# An antibody Fv against the Vps27 VHS domain

The binder covers a mostly helical surface, mixing charged and nonpolar side chains, on the VHS domain of vacuolar protein sorting-associated protein 27 (Vps27) from Candida glabrata.

Target sequence: SESIPNGELNLPVALEISDILRSRRIAPKDGMRCLKKRITNTTNNPNTQLSSWKLVEICIKNGGIPFLREICSREFMDTMEHTILKYDDSDEVVELVTTMLYELYLAFQNDSQLNYVSRVYDKLRQRGVKFP

Starting Fv: VH: QVQLVQSGAEVKKPGASVKVSCKASGYTYFVQMFHWVRQAPGQGLEWMGWIPTLVDNTNYAQKVQGRVTMTADTSTSTAYMDLRSLRSDDTAVYYCARYNHRKNTIVWGQGTTVTVSS VL: DIVMTQTPLSLSVTPGQPASISCKSSQSLLDKYGTQRLYWYLQKPGQPPQLLIYEASKRASGVPDRFSGSGSGTDFTLKISRVEAEDVGIYYCMQNLNQRYTFGQGTKVEIK

Modelled complex:
């Protein structure tokens, strides 16, 4: 998969990446793991974290249902939870990621196959994390 | 600084449709929910619905269910509210709004007056 | 839909005196995480509404400490300890417990 430069989101490249996911030229699980790796490799830089999560947003919107299911997996949801807890003092990253989790929760709160999203949301709400 | 700018006033006849736009500026990137609230002349506030921007979770007030469609175009940071089968009691000022749950602040558009008269 | 009932609907207050507005909901606004999903807004003449109190009792940024919220479940109160001329407007309670938000009818606060 193509790399996006640190600290900035290149929209044409991000859209191309999402098209690769939607066309299934990359397996959905492999796509999710590439995004996870980018996120975990940049945990010490809020600006590159923000651009990485914006890429996730674009891929969720354009990457198709199989990819969306991988985003809702325990593996990726744990990464999302970790980001929220690590960057609690960064308004932009946490605002984006808590909004993303909330929207996924609303969409899948009644889906027994994707219920791990609800468990993460419940856990974070009980810890006092602010959501929409 | 975040600003919401709405489209201009509309005058419509009963049975017509209206589409109000709300363009957001001052955001770097966001997956922010947009709300639509209306206020008839001399009346209180009425929530109409909200648009999630990530997945299709749109939720509308019971009174307008079936007559309203709310959409968003994240590439232009613009939200839309399309209200169909207009009636005279739809005459109101229509506001878009964005709530920041981290800061507990809200930004409103300037309002769009929609007048429905025969 | 959850019905929000405000009393009084209109209130005339001498400057410097306290004011109190009641908001009652048709069902409990306590969510399963312990949060009261009740909010207070002020709409000053000619302006869009502004947030005063979130989660029943917490003041929004920049809101003077003369404004306070209290209550739980179905009964909530907004208090203004000393009403000033700038506090004139219509006060609304709002709930966001479920996905269909509703407002109270509004309480118009005026200076005598």
């Amino acid at each position: 998969s193509e790399s996006i430069p640190n600290g900035e989101l290149n929209l044409p490249v991000a859209l191309e990446i999402s098209d690769i996911l939607r066309s299934r030229r990359i397996a959905p699980k492999d796509g999710m793991r590439c995004l996870k790796k980018r996120i975990t490799n940049t945990t010490n830089n809020p600006n590159t974290q923000l651009s990485s999560w914006k890429l996730v947003e674009i891929c969720i919107k354009n990457g198709g249902i199989p990819f969306l299911r991988e985003i809702c997996s325990r593996e990726f949801m744990d990464t999302m939870e970790h980001t929220i807890l690590k960057y609690d003092d960064s308004d932009e990253v946490v605002e984006l990621v808590t909004t993303m989790l909330y929207e996924l929760y609303l969409a899948f709160q009644n889906d027994s196959q994707l219920n791990y999203v609800s468990r993460v949301y419940d856990k974070l709400r009980q810890r006092g994390v602010k959501f929409p | 600084q975040v600003q919401l700018v709405q489209s201009g006033a509309e005058v419509k006849k009963p049975g017509a449709s209206v589409k109000v736009s709300c363009k957001a500026s001052g955001y770097t990137y966001f997956v922010q929910m947009f709300h639509w609230v209306r206020q008839a002349p001399g009346q209180g506030l009425e929530w109409m619905g909200w648009i999630p921007t990530l997945v299709d979770n749109t939720n509308y007030a019971q009174k307008v269910q079936g007559r309203v469609t709310m959409t968003a175009d994240t590439s232009t940071s613009t939200a839309y509210m399309d209200l169909r089968s207009l009636r005279s009691d739809d005459t109101a000022v229509y506001y878009c709004a964005r709530y920041n749950h981290r800061k507990n602040t809200i930004v409103w558009g300037q309002g769009t007056t929609v007048t429905v008269s025969s | 839909d959850i019905v929000m009932t405000q009393t009084p609907l209109s209130l005339s207050v001498t400057p410097g005196q306290p004011a109190s507005i009641s908001c009652k909901s048709s069902q409990s606004l306590l969510d399963k995480y312990g949060t009261q999903r009740l909010y207070w807004y002020l709409q000053k003449p000619g302006q869009p509404p502004q947030l005063l109190i979130y989660e029943a009792s917490k003041r929004a940024s920049g809101v003077p400490d003369r404004f306070s919220g209290s209550g739980s479940g179905t009964d909530f109160t907004l208090k203004i300890s000393r009403v000033e001329a700038e506090d004139v407007g219509i006060y609304y309670c709002m709930q966001n417990l479920n996905q269909r938000y509703t407002f109270g009818q509004g309480t118009k606060v005026e200076i005598k």

All structures and binding outcomes here are computed predictions, not measurements. Numbering is sequential along each chain. Binder residues are labelled heavy or light, and unlabelled residues belong to the target. Each round mutates the template, the best design so far, and is compared with it.

## Round 1: heavy P52A

Heavy P52, in CDR-H2, rests against target E103. What happens when it becomes alanine?

Result: The mutation is predicted to be tolerated, and the template stays. Alanine still touches E103, which suggests that the proline ring is dispensable.

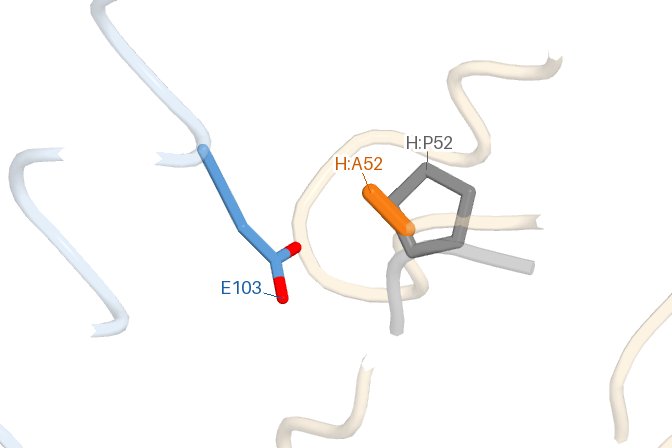
Heavy P52A beside target E103, with the old side chain gray, the new one orange and the target blue. Each close-up shows one of several predicted models, with close polar atoms joined by dashes; the discussion ignores those that don't recur across predictions.

## Round 2: heavy H101T

In CDR-H3, heavy H101 hydrogen-bonds to T98 and lies against E95, K130, F131 and P132. How does threonine compare?

Result: It is predicted to be damaging and is dropped. Threonine keeps only K130 and F131, while heavy V55 loses a backbone hydrogen bond to E103. In this template, either the local or the distant losses could be responsible.

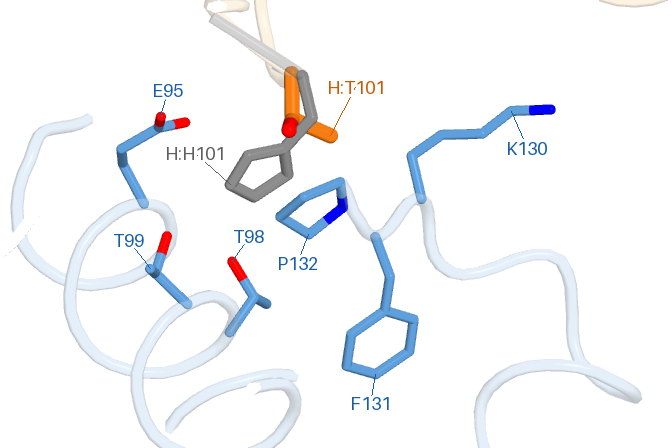
Heavy H101T with target E95, T98, K130, F131 and P132.

## Round 3: heavy P52N+V55H+R102V

Heavy P52 touches E103, and nearby heavy V55 meets A107 and bonds to E103 through its backbone. Heavy R102, in CDR-H3, forms a salt bridge with D88 and touches V94 and E95. What does replacing all three do?

Result: The combination is predicted to be damaging, so the template stands. Heavy N52 hydrogen-bonds to E103, heavy H55 moves to I60 and L68, and heavy V102 touches D89 and E95. Losing the backbone bond to E103 may contribute, but no mutation is isolated.

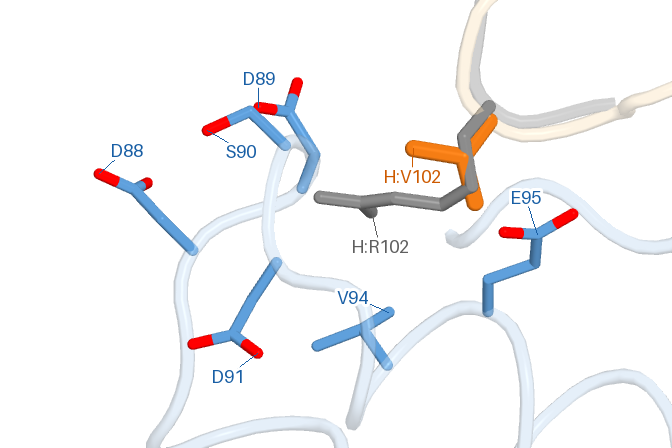
Heavy R102V with target D88, D89, V94 and E95.

## Round 4: heavy P52A+N57K+N100L

Heavy P52 touches E103. Heavy N57, also in CDR-H2, bonds to the E103 backbone and meets L106 and A107, while heavy N100 in CDR-H3 grazes E95. How do alanine, lysine and leucine fare?

Result: Predicted to be advantageous, this set becomes the template. Heavy A52 and heavy L100 keep the old contacts, and heavy K57 retains only L106, so these contacts do not explain the gain. Since heavy P52A alone is neutral, at least one of the other mutations is probably needed.

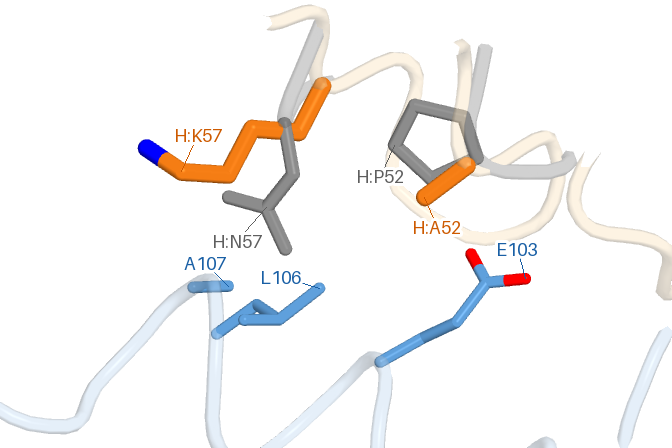
Heavy P52A+N57K with target E103, L106 and A107.

## Round 5: heavy V31R+R102Q

Heavy V31, in CDR-H1, bonds to E57 through its backbone and touches L96, T99 and M100. Heavy R102 now pairs with both D88 and D91. What follows from adding one arginine and removing the other?

Result: The pair is predicted to be tolerated, with no gain, and is not kept. Heavy R31 forms a salt bridge with E57 but leaves L96, T99 and M100 and approaches the positive K61. Heavy Q102 trades salt bridges for hydrogen bonds to E95 and K130. The gains and losses may cancel.

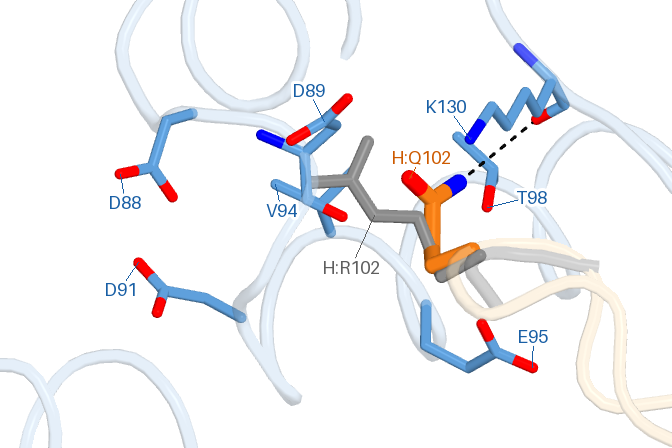
Heavy R102Q with target D88, D91, E95 and K130.

## Round 6: heavy R102Q

Heavy R102 contacts V94 and E95 as well as the two aspartates. What does glutamine do by itself?

Result: It is predicted to be slightly advantageous and joins the template. Heavy Q102 lies against D91, V94 and E95, bonds to E95 through its own backbone, and bonds to the backbone of K130. Heavy H101 also gains hydrogen bonds to E95. This network may seat the loop a little better than the salt bridges do.

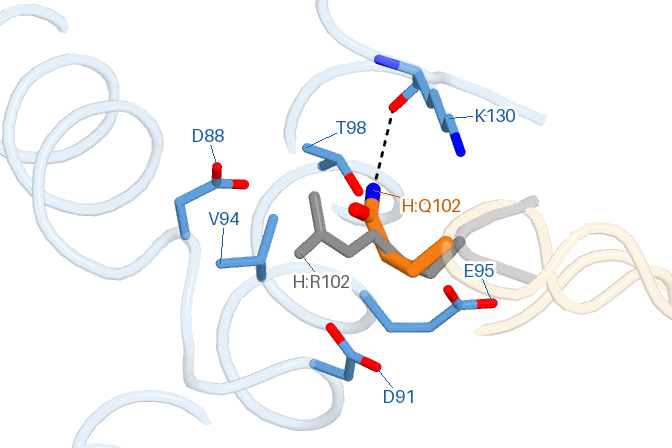
Heavy R102Q among target D88, D91, V94, E95 and K130.

## Round 7: heavy H101T

Heavy H101 now hydrogen-bonds to both E95 and T98, and still touches K130, F131 and P132. How does threonine fare in this setting?

Result: This time it is predicted to be tolerated, though the template keeps histidine. Threonine holds the backbone bond to E95 and all three target loop contacts. The mutations adopted since round 2 may make the interface less dependent on the histidine ring.

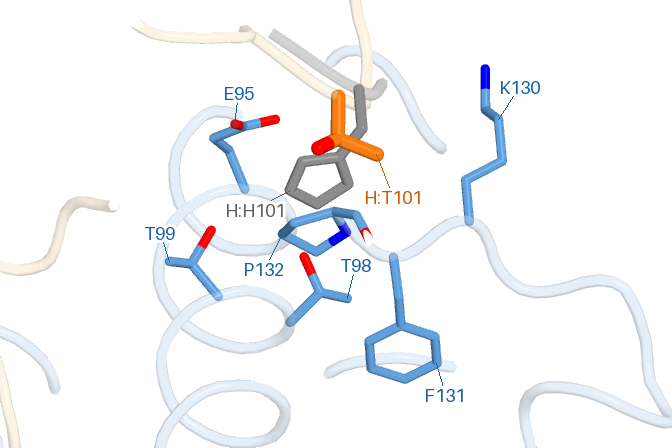
Heavy H101T beside target E95, T98, K130, F131 and P132.

## Round 8: heavy Y29W+T53R

Heavy Y29, in CDR-H1, sits against K54, E92 and L96. In CDR-H2, the backbone of heavy T53 bonds to K61 and E103. What do larger side chains change?

Result: The predicted effect is neutral, and the template stays. Heavy W29 only brushes E8 and L11, but heavy F30 picks up L9, K54 and I58, perhaps compensating. Heavy R53 keeps both backbone bonds, which need no particular side chain.

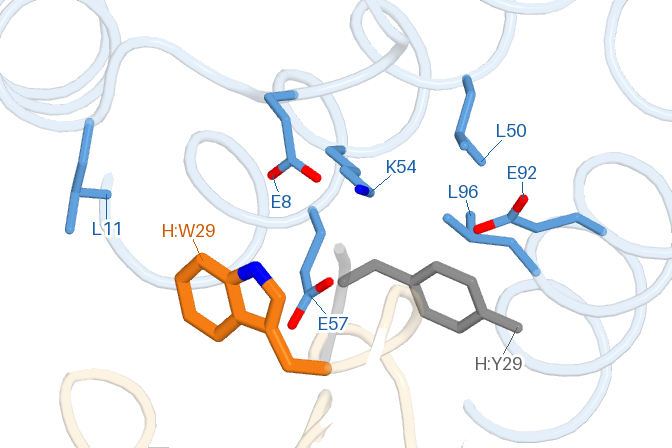
Heavy Y29W with target E8, L11, K54, E92 and L96.

## Round 9: heavy F30I

Heavy F30, in CDR-H1, makes only glancing contact with E57. What happens with isoleucine?

Result: Isoleucine is predicted to be tolerated but is not adopted. It meets E57 and I58 and adds a backbone bond to E57. Heavy T28 loses its bond to K54 and heavy Y29 its contact with E92, possibly offsetting the gain.

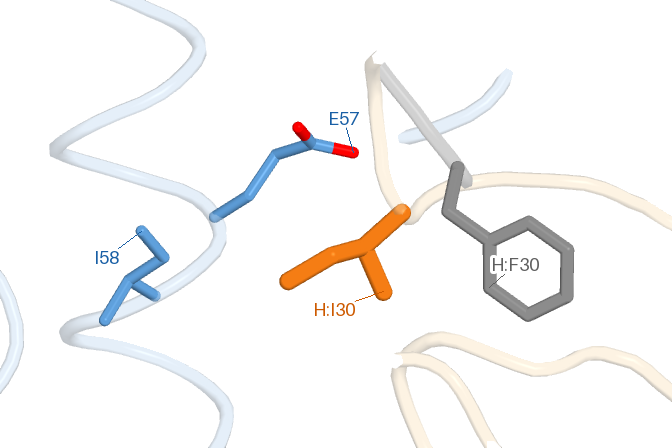
Heavy F30I with target E57 and I58.

## Round 10: heavy F30I+V31A

Heavy F30 grazes E57, while heavy V31 touches E57, L96, T99 and M100. What if both shrink together?

Result: The pair is predicted to be advantageous and becomes the template. Both backbones bond to E57, heavy I30 reaches I58, and heavy A31 keeps T99 and M100. New hydrogen bonds join heavy Y29 to E92 and heavy Q32 to E103. Comparison with round 9 credits alanine, at least alongside isoleucine: its small size may let the loop settle more closely.

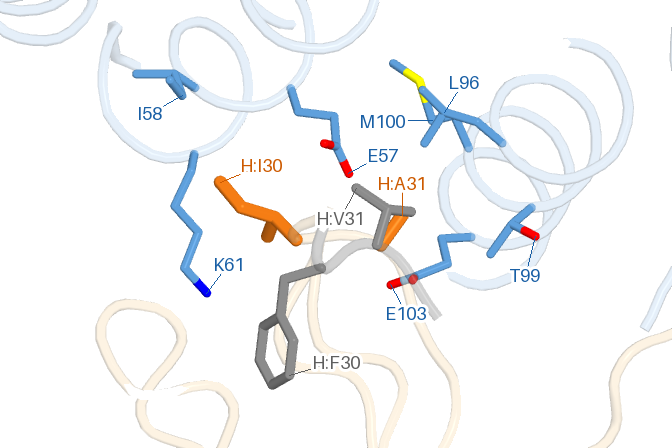
Heavy F30I+V31A with target E57, I58, T99 and M100.

## Round 11: heavy Y29H+H101A + light K32Y

Heavy Y29 touches L50, K54 and L96 and bonds to E92. Heavy H101 spans E95, T98 and K130 to P132, and light K32, in CDR-L1, forms a salt bridge with D122. What comes of changing all three loops?

Result: The prediction is severely damaging, and the set is discarded. The binder cannot be placed reliably, so its new contacts are unknown. Weakening three separate footholds at once is a plausible cause.

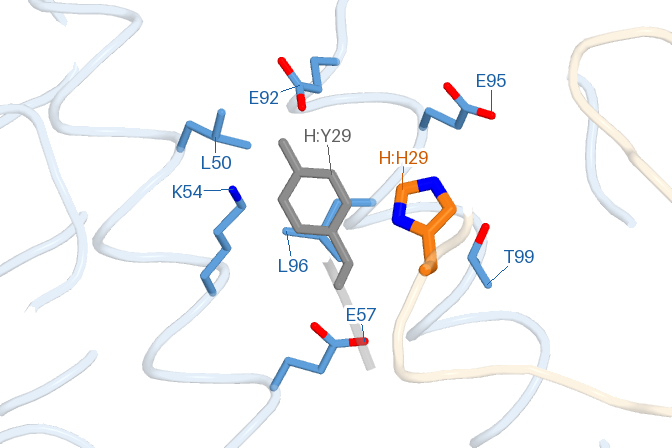
Heavy Y29H with target L50, K54, E92 and L96.

## Round 12: heavy I30Y+D56Y

Heavy I30 contacts E57 and I58, and heavy D56, in CDR-H2, pairs with K61. How do two tyrosines compare?

Result: They are predicted to be damaging, leaving the template unchanged. Heavy Y30 shifts to K54 and L96, heavy Y29 loses K54 and E92, and heavy Y56 scarcely reaches K61. The rearranged loop, the missing salt bridge or both may be at fault.

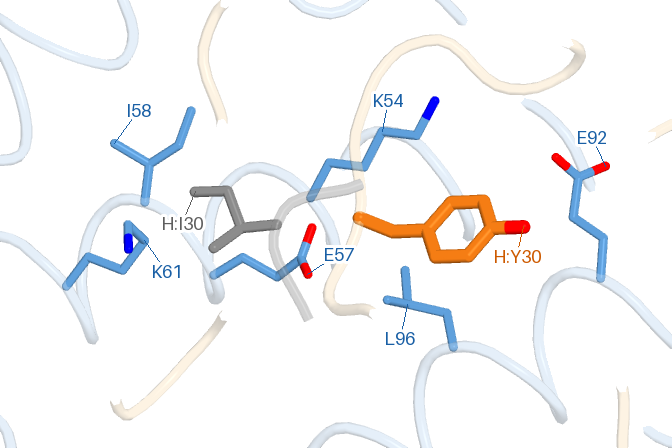
Heavy I30Y with target K54, E57, I58 and L96.

## Round 13: heavy A52N + light Y33I

Heavy A52 touches E103. Light Y33, in CDR-L1, lies along Y121, D122, R125 and Q126 and hydrogen-bonds to D122. What do asparagine and isoleucine do here?

Result: This pair is predicted to be strongly damaging and is dropped. Heavy N52 still meets E103, but light I33 keeps only R125 and Q126. Losing the tyrosine ring and hydroxyl is a likely cost, although the asparagine, also present in round 3, may share the blame.

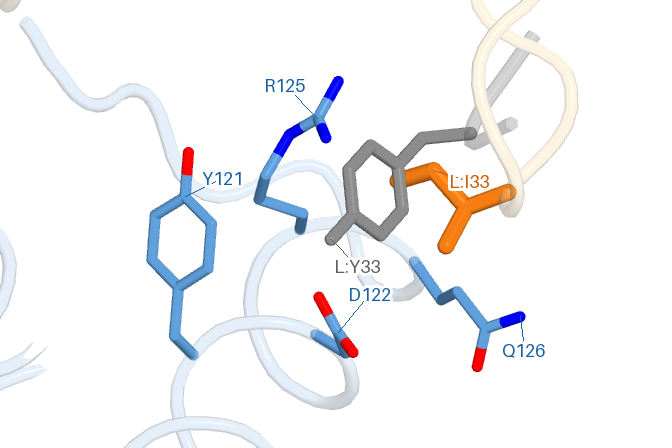
Light Y33I with target Y121, D122, R125 and Q126.

## Round 14: heavy I30K+V55D+H101W

Heavy I30 touches E57 and I58, heavy V55 touches E103 and A107, and heavy H101 sits among E95, T98 and K130 to P132. What is the effect of two new charges and a larger ring?

Result: Together they are predicted to be severely damaging, and the template stands. No dependable binding arrangement emerges. Aspartate may repel E103 and tryptophan may crowd its site, but neither idea is tested separately.

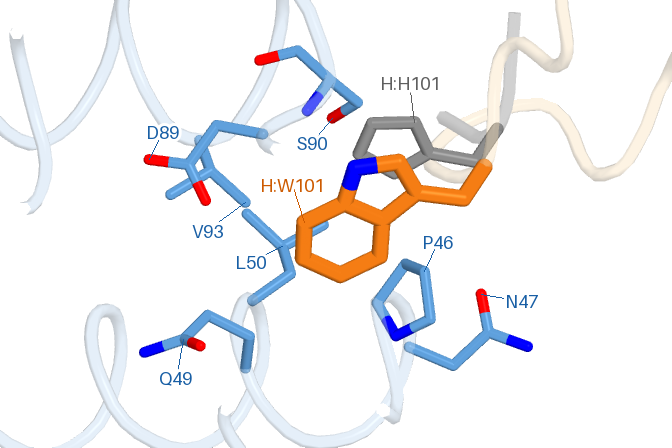
Heavy H101W, with the old binder laid onto the new pose, near target P46, N47, L50, D89 and V93.

## The final design

The best design comes from round 10 and carries heavy F30I+V31A+P52A+N57K+N100L+R102Q, with the light chain unchanged. Its predicted binding is far better than that of the start, and its interface is modelled with confidence.

Final Fv: VH: QVQLVQSGAEVKKPGASVKVSCKASGYTYIAQMFHWVRQAPGQGLEWMGWIATLVDKTNYAQKVQGRVTMTADTSTSTAYMDLRSLRSDDTAVYYCARYLHQKNTIVWGQGTTVTVSS VL: DIVMTQTPLSLSVTPGQPASISCKSSQSLLDKYGTQRLYWYLQKPGQPPQLLIYEASKRASGVPDRFSGSGSGTDFTLKISRVEAEDVGIYYCMQNLNQRYTFGQGTKVEIK

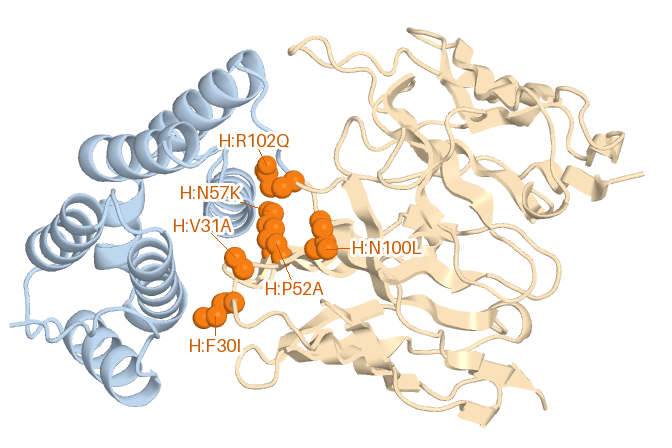
The final complex, with the target pale blue, the binder pale orange and side chains that differ from the start as orange spheres.

## What this target wants

The predictions favor heavy-chain loops that bring their backbones up to three target glutamates: heavy 30 and 31 to E57, heavy 32 and 53 to 55 to E103, and heavy 101 and 102 to E95. Isoleucine at heavy 30 paired with alanine at heavy 31 suits this arrangement, and neutral glutamine is slightly preferred to arginine at heavy 102. Heavy A52, K57 and L100 are favored as a group. Histidine is the safer choice at heavy 101, where tolerance of threonine depends on context.

Around this core, the favored design has an aromatic residue at heavy 29 and nonpolar contacts from heavy M33, W50 and L54. It keeps light Y33 against the helix bearing D122, and pairs heavy D56 with K61, light D31 with R125 and light K32 with D122. None of these is tested alone.

The predictions disfavor combinations that put asparagine at heavy 52, histidine or aspartate at heavy 55, or tyrosines at heavy 30 and 56. The largest predicted losses come with sets that remove light Y33 or alter contacts in three loops at once.